User: The target is a tail assembly chaperone from Alphaproteobacteria.

Target sequence: MDLNRFKADTALEDEGVWSTVDAASGCRLRIARIGNRRYRETMARRLKPYRRALRAGTLDDQVTERITAEVLAETVLLDWERLERDGVAVAYSREAAAAILADPAYKDFRDLVVELASDQESYRERDLEDAEKNSVTSSAGNSTGAGASTS

Starting binder sequence: QRRRKLIRELRRLDRKIERLERKLKRKRARGEITDEEAEEIYDEIDYLKIMAYLVYEQLKNLENQ

The two are predicted to dock like this:
């Protein structure tokens, strides 16, 4: 087994990969790897004012969620295409991404973004084309242990 | 299978946090750490706690499906 099968591609991790998340609409998200260098630096910077509260266990969950959403929008959810709300196209902006990721109404969307960003195989150089094929499609029946569908 | 991966990741994150907390406690008790070194360890602990929060939220979402 060749060790390079597991070699990370830092450019893909930082710049992100496109994933189709809804085949019918063609909606795609560009997702950088969670825990990439910019993510870690931005999180550290954003948490700095809250160090005392965080370490004392007194940080409000809503503040944690806001900071997380802002960091994800800044460093993970970098672009989208064909995203709509109420039938109206939503243009990508960092502000729009942060607002959506912070909104409790869209918690499942945030969880999708985190799930896509956590898949280490998506960011390996050998698997770039497979990462695009490994797009998430909506599946109601996810109780099977068989391999996930790819598109 | 995804649930098992998330549980393993959460356990790994928790173990890392525990190791860093023990390291910090030990070094502070011995006077073997500067303020700057302590802040670096705190920053890593803070980061790992947020990562664990995200994994925990994904587990909760799977449970509610």
């Amino acid at each position: 087994m060749d060790l390079n099968r597991f070699k990370a591609d830092t450019a893909l991790e930082d710049e992100g990969v496109w994933s189709t998340v809804d085949a019918a609409s063609g909606c795609r998200l560009r997702i950088a790897r969670i825990g990439n260098r910019r993510y870690r630096e931005t999180m550290a910077r954003r948490l700095k004012p809250y160090r005392r509260a965080l370490r004392a266990g007194t940080l409000d969950d809503q503040v944690t969620e806001r900071i997380t959403a802002e960091v994800l929008a800044e460093t993970v959810l970098l672009d989208w295409e064909r995203l709509e709300r109420d039938g109206v196209a939503v243009a990508y902006s960092r502000e729009a991404a942060a607002a959506i990721l912070a909104d409790p109404a869209y918690k499942d969307f945030r969880d999708l973004v985190v799930e896509l960003a956590s898949d280490q195989e998506s960011y390996r150089e050998r698997d770039l084309e497979d990462a695009e094929k490994n797009s998430v499609t909506s599946s109601a029946g996810n109780s099977t242990g068989a391999g996930a569908s790819t598109s | 299978q995804r649930r098992r991966k998330l549980i393993r990741e959460l356990r790994r994150l928790d173990r890392k946090i525990e190791r860093l907390e023990r390291k910090l406690k030990r070094k502070r008790a011995r006077g073997e750490i500067t303020d700057e070194e302590a802040e670096e360890i705190y920053d890593e602990i803070d980061y790992l706690k947020i990562m664990a929060y995200l994994v925990y939220e994904q587990l909760k979402n799977l449970e509610n499906q």

Every structure and effect discussed here comes from computational prediction rather than measurement.

What does mutating the binder's Tyr53 to Phe do?

Model: The modelled interaction gets stronger. Tyr53, on the binder's second helix, packs against the target's Thr64 and Glu65 and hydrogen-bonds to Glu65. Phe gives up that bond but extends the packing to target Asp61, suggesting that the ring's fit matters more than the hydroxyl. Nearby, binder Glu57 switches its salt bridge from target Lys107 to Arg110, and binder Gln58 settles against target Asp111. This variant becomes the running best.

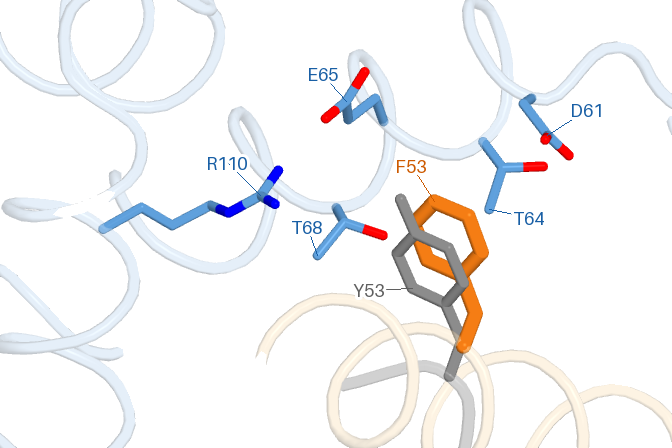
Tyr53 to Phe near target Asp61, Thr64 and Glu65, with the old side chain gray, the new one orange and target residues blue. In every panel, a dashed line is a polar contact in that particular model; a bond that most other predictions lack is treated as absent in the text.

User: What about Tyr47 to Glu, Leu54 to His and Asn61 to Lys in that binder?

Model: The predicted effect is negative, so the running best stands. Glu47 still touches the target's Arg40 but loses the tyrosine's packing on target Tyr39. Binder Met51 also leaves target Ile34 and Tyr39, and binder Glu44 loses its salt bridge to Arg40. New links, including a His54 hydrogen bond to target Thr68 and a Lys61 salt bridge to target Asp108, apparently do not compensate, though no single mutation can be blamed.

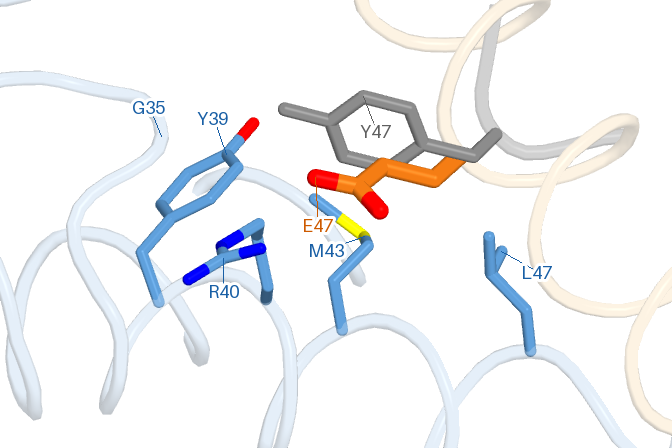
Tyr47 to Glu, with target Tyr39, Arg40 and Met43.

User: And the binder's Gln58 to Lys?

Model: It is predicted to diminish binding sharply, and no reliable bound structure emerges. Gln58 rests against the target's Asp111 and Val114. Lysine might seem a natural partner for aspartate, but this spot may suit a shorter, neutral side chain. Without new contacts to inspect, that is only a guess.

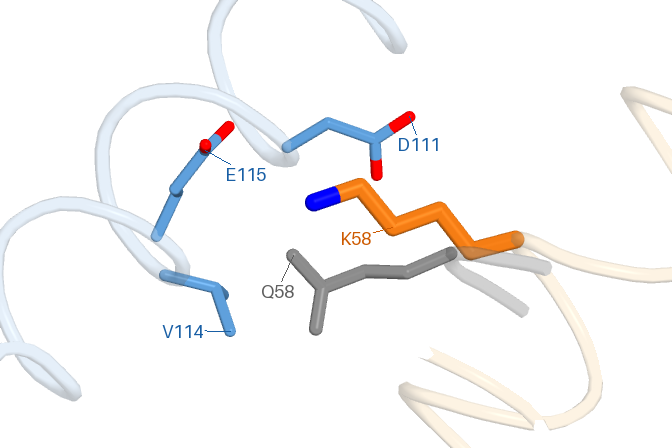
Gln58 to Lys, with target Asp111, Val114 and Glu115.

User: How does the binder fare with Ile50 to Tyr, Glu57 to Tyr and Asn61 to Lys?

Model: The modelled interaction gets much weaker, leaving the binder's placement uncertain. In the running best, Ile50 sits against the target's nonpolar Met43 and Leu47, Glu57 pairs with target Arg110, and Asn61 hydrogen-bonds to target Asp108 and Asp111. A bulky tyrosine could crowd the nonpolar patch, but the polar losses could matter too.

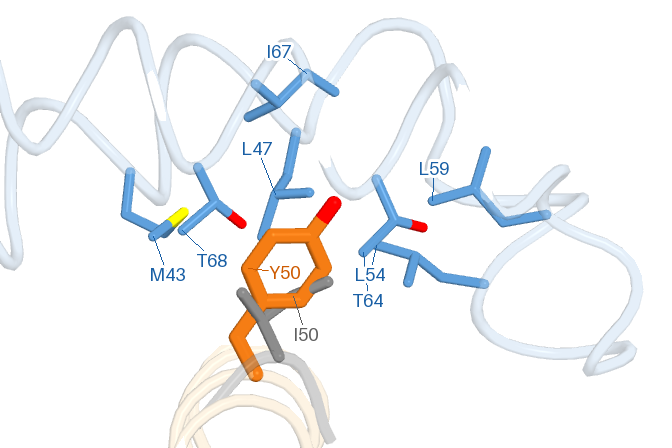
Ile50 to Tyr, with target Met43, Leu47 and Leu54.

User: Suppose Ile50 to Tyr and Asn61 to Lys come with Leu54 to Ser instead?

Model: This is also predicted to be strongly deleterious, with no dependable bound arrangement. The binder's Leu54 packs on the target's Thr68, and a small, polar serine would probably cover less of that surface. The mutations shared with the previous variant are suspects, although neither is tested alone.

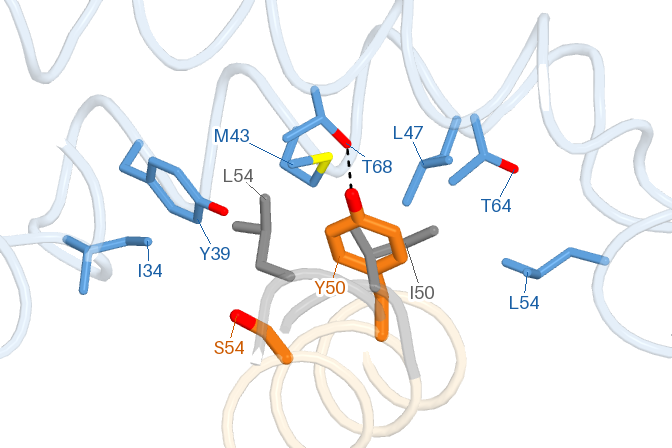
Ile50 to Tyr and Leu54 to Ser, with target Met43, Leu47 and Thr68.

User: What happens with Arg12 to Lys, on the binder's first helix?

Model: The mutation is predicted to be neutral. Neither side chain makes lasting contact with the target, and the positive charge is preserved, so little change is expected. The running best keeps Arg12.

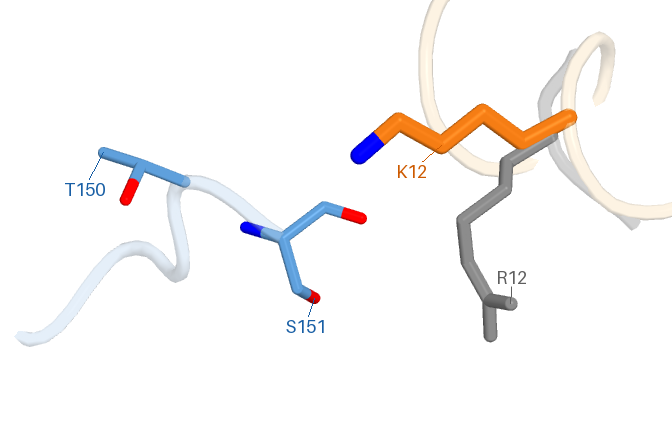
Arg12 to Lys, with target Thr150 and Ser151.

User: What about Tyr42 to Leu with Asp43 to Leu, on the second helix?

Model: The pair is predicted to boost binding substantially. Leu42 packs on the target's Arg55, as the tyrosine did, while Leu43 replaces a salt bridge to target Arg51 with packing against it. Binder Glu39 gains a salt bridge to Arg55, and binder Glu57 loses its own to target Arg110. Arginine has a hydrocarbon stem beneath its charged tip, so the leucines may cover the stems while Glu39 meets the charges. The mutations share the credit, and both enter the running best.

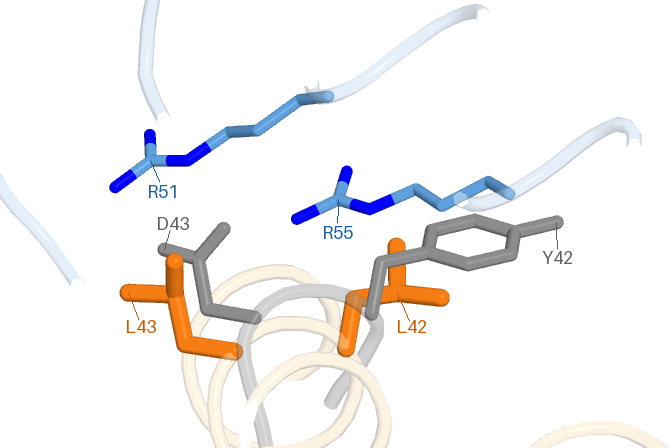
Asp43 to Leu and Tyr42 to Leu, with target Arg51 and Arg55.

User: From there, what do Leu42 to Tyr, Leu43 to Ala and Met51 to Gln do?

Model: The modelled interaction gets weaker, and the variant is set aside. Tyr42 still lies against the target's Arg55, but the short Ala43 no longer reaches target Arg51. Gln51 hydrogen-bonds to target Tyr39 while giving up the methionine's packing on target Ile34. Binder Asp46 also stops packing on Arg55. Reduced nonpolar contact plausibly outweighs both the new hydrogen bond and a restored salt bridge from binder Glu57 to target Arg110.

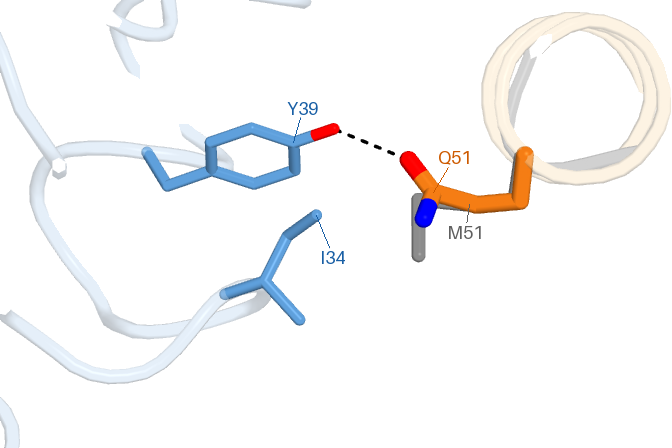
Met51 to Gln, with target Ile34 and Tyr39.

User: And Glu39 to Gln, Leu43 to Arg and Ile50 to Ala?

Model: The predicted effect is strongly negative, and the complex cannot be modelled with confidence. The binder loses the charge that pairs Glu39 with the target's Arg51 and Arg55, and gains a positive one where Leu43 meets Arg51. Alanine also removes most of the side chain that Ile50 lays against target Met43, Leu47 and Leu54. Any of these could contribute.

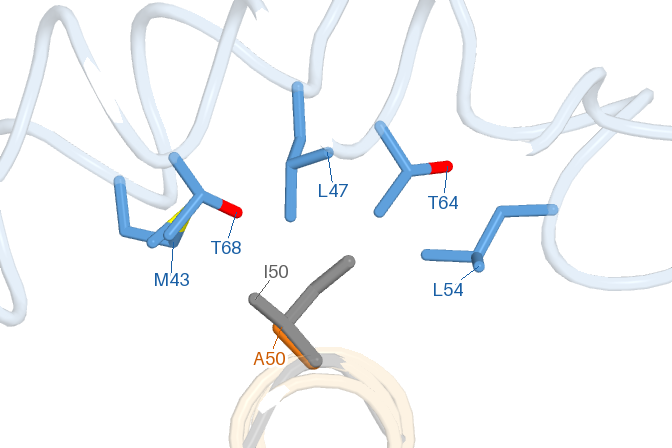
Ile50 to Ala, laid onto the earlier design's pose, with target Met43, Leu47 and Leu54.

User: What comes of Ile50 to Met, Phe53 to Ile and Glu57 to Phe?

Model: Predicted binding is about the same, so the running best stays. Met50 keeps the contacts with target Met43, Leu47 and Leu54 and also reaches Thr64. Ile53 only grazes target Leu54 and Thr64, losing the ring's broader packing. Phe57 packs on target Glu65 and removes a negative charge that sat near it and target Asp61. Gains and losses may be cancelling.

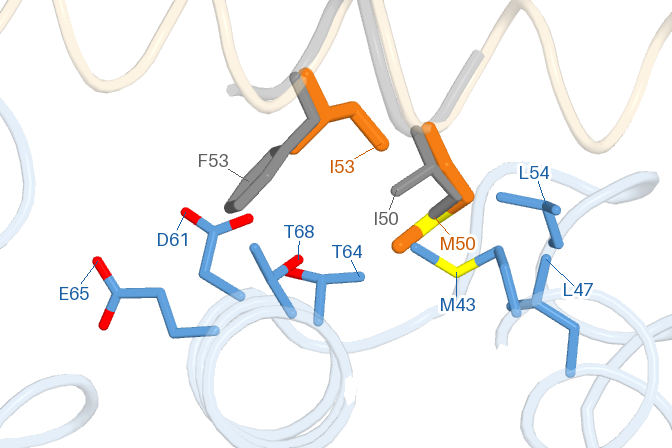
Ile50 to Met and Phe53 to Ile, with target Met43, Leu47, Thr64 and Glu65.

User: How about Glu39 to His, Phe53 to Tyr and Asn61 to Gln?

Model: Together they are predicted to diminish binding greatly, with no trustworthy placement of the binder. Histidine cannot reproduce Glu39's salt bridges to the target's Arg51 and Arg55, and the longer glutamine may misalign the hydrogen bonds to target Asp108 and Asp111. Restoring Tyr53 also undoes an earlier predicted gain. Their separate shares are unknown.

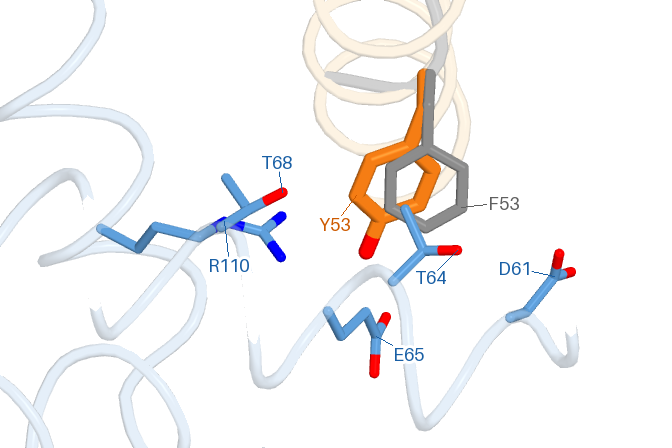
Phe53 to Tyr, laid onto the earlier design's pose, with target Asp61, Thr64 and Glu65.

User: What does the binder's Glu44 to Arg do alone?

Model: The modelled interaction gets far weaker. Glu44 forms a salt bridge with the target's Arg40, whereas arginine finds no stable partner. The likely reason is that an attraction gives way to repulsion between like charges, so the running best keeps its glutamate.

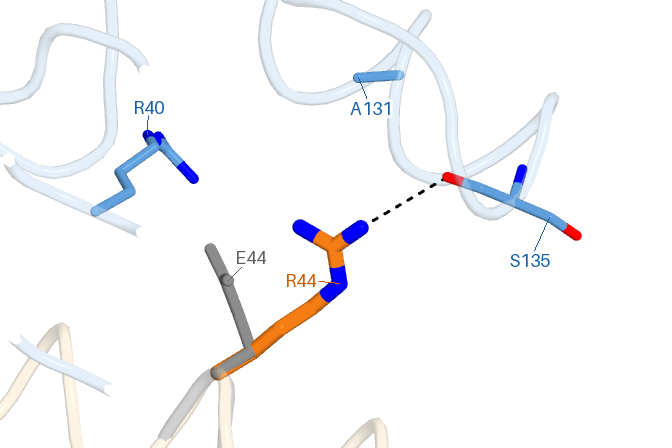
Glu44 to Arg near target Arg40, with the old binder laid onto the new pose.

User: And Leu42 to Asp with Met51 to Lys?

Model: This variant is predicted to be highly deleterious and yields no convincing complex. Binder Leu42 packs on target Arg55, and binder Met51 on target Ile34 and Tyr39. Aspartate could in principle pair with the arginine, but both mutations put charges where nonpolar side chains were packing, which may be the cost.

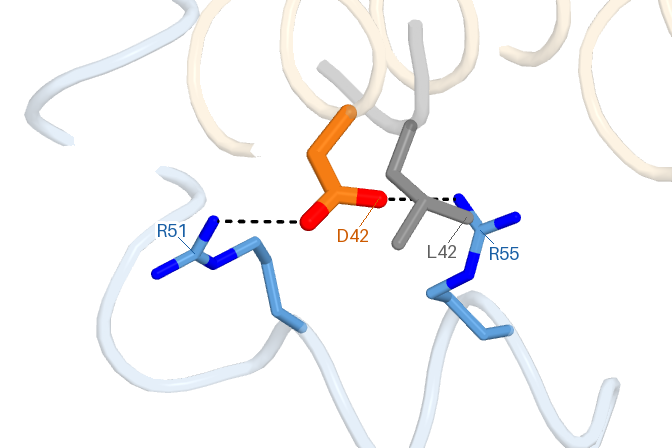
Leu42 to Asp, with target Arg51 and Arg55.

User: What about Leu43 to Trp, Gln58 to His and Gln65 to Tyr?

Model: Predicted binding falls steeply, and how the binder would sit is unclear. Rings replace Leu43 against the target's Arg51, Gln58 against target Asp111 and Val114, and Gln65, which hydrogen-bonds to target Asp108 from the binder's tail. They may be too bulky or rigid, but the culprit cannot be singled out.

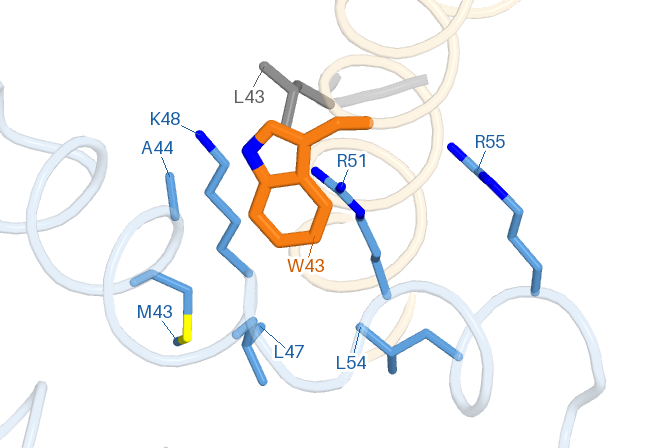
Leu43 to Trp, with target Ala44, Leu47 and Arg51.

User: What if the binder's Gln65 goes to Asn, with nothing else changed?

Model: The predicted effect is negligible. Asparagine keeps the hydrogen bond to the target's Asp108, suggesting that this flexible end accepts either length of amide. The running best retains Gln65.

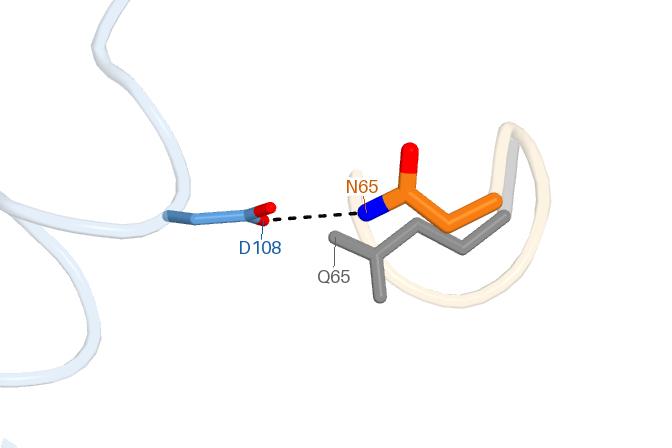
Gln65 to Asn, with target Asp108.

User: How do Glu44 to Ala and Phe53 to Asp turn out?

Model: The predicted effect is severely negative, with no well-defined binding mode. Alanine cannot maintain the salt bridge to the target's Arg40. Aspartate removes the ring that packs on target Asp61, Thr64 and Glu65, and would bring a negative charge to an already acidic patch. Both are plausible causes.

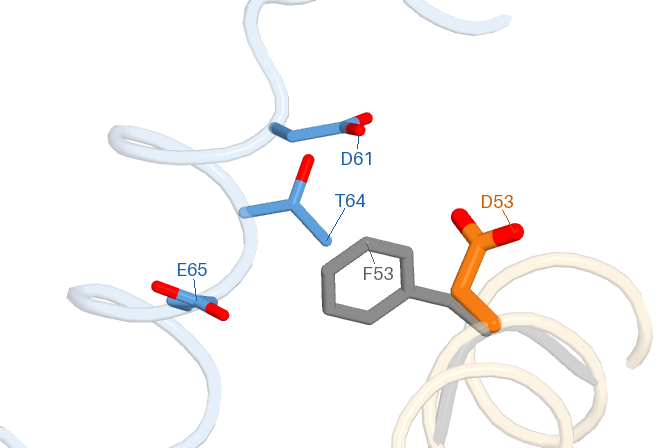
Phe53 to Asp, laid onto the earlier design's pose, with target Asp61, Thr64 and Glu65.

User: And Leu42 to Val with Asp46 to Met?

Model: The modelled interaction weakens drastically, and the bound structure becomes unreliable. Binder Asp46 packs on the target's Leu54 and Arg55 and forms a salt bridge with Arg55, which methionine cannot do. Valine is shorter than Leu42 and less favorable in a helix. Both mutations may therefore loosen the hold on the same arginine.

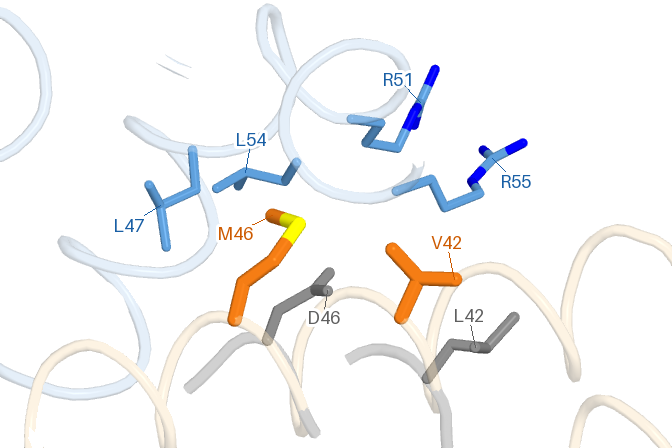
Asp46 to Met and Leu42 to Val, with target Leu54 and Arg55.

User: What do Arg12 to Lys, Tyr47 to Leu and Phe53 to His do?

Model: They are predicted to be beneficial, and the variant becomes the running best. Leu47 stays on the target's Arg40 and trades contact with target Tyr39 for Met43. His53 keeps a ring against target Asp61 and Thr64 but no longer packs on Glu65. Lys12 stays clear of the target and was neutral alone, so the gain probably comes from the other mutations. Leucine may suit the methionine, and a polar ring the acidic surroundings, but the contacts do not settle it.

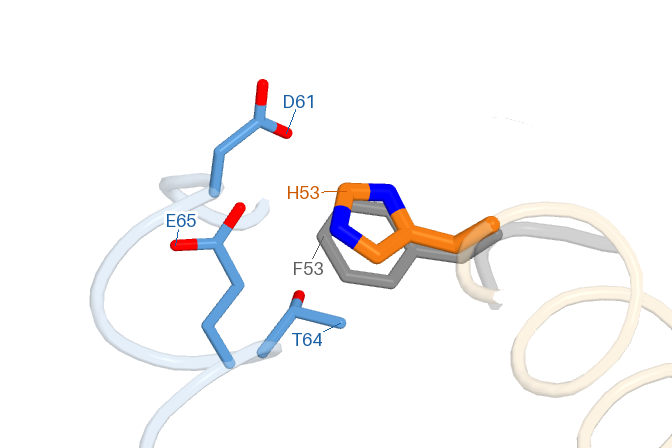
Phe53 to His, with target Asp61, Thr64 and Glu65.

User: Which design is best overall?

Model: That last variant, which has a confidently modelled interface and is predicted to bind far better than the start. It carries Arg12 to Lys, Tyr42 to Leu, Asp43 to Leu, Tyr47 to Leu and Tyr53 to His.

Final binder sequence: QRRRKLIRELRKLDRKIERLERKLKRKRARGEITDEEAEEILLEIDLLKIMAHLVYEQLKNLENQ

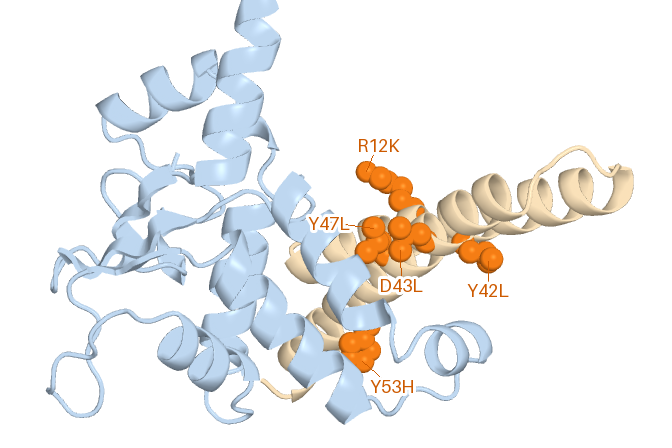
The whole final complex, with the target pale blue, the binder pale orange and side chains that differ from the start as orange spheres.

User: What does this target want from a binder?

Model: The predictions favor a helix with a nonpolar middle and well-placed polar partners on either side. Binder Glu39 and Asp46 meet the target's Arg51 and Arg55 region, and binder Glu44 pairs with target Arg40. Leucines at binder positions 42 and 43 are favored together, the former lying on target Arg55 and the latter ending up against target Ala44.

In the middle, binder Leu47, Ile50, Met51 and Leu54 offer medium-sized nonpolar side chains to the target's Ile34, Tyr39, Met43, Leu47, Leu54 and Thr68. Binder position 53 does well with Phe or His against target Asp61 and Thr64. Beyond it, neutral amides at binder positions 58, 61 and 65 meet target Asp108 and Asp111.

The clearest things to avoid are Arg at binder position 44 and Lys at 58, each predicted to be very damaging alone. Evidence from combined mutations also cautions against removing the acids at 39 and 46, putting Tyr or Ala at 50, lengthening Asn61, or placing charges at the packing positions 42, 47, 51 and 53.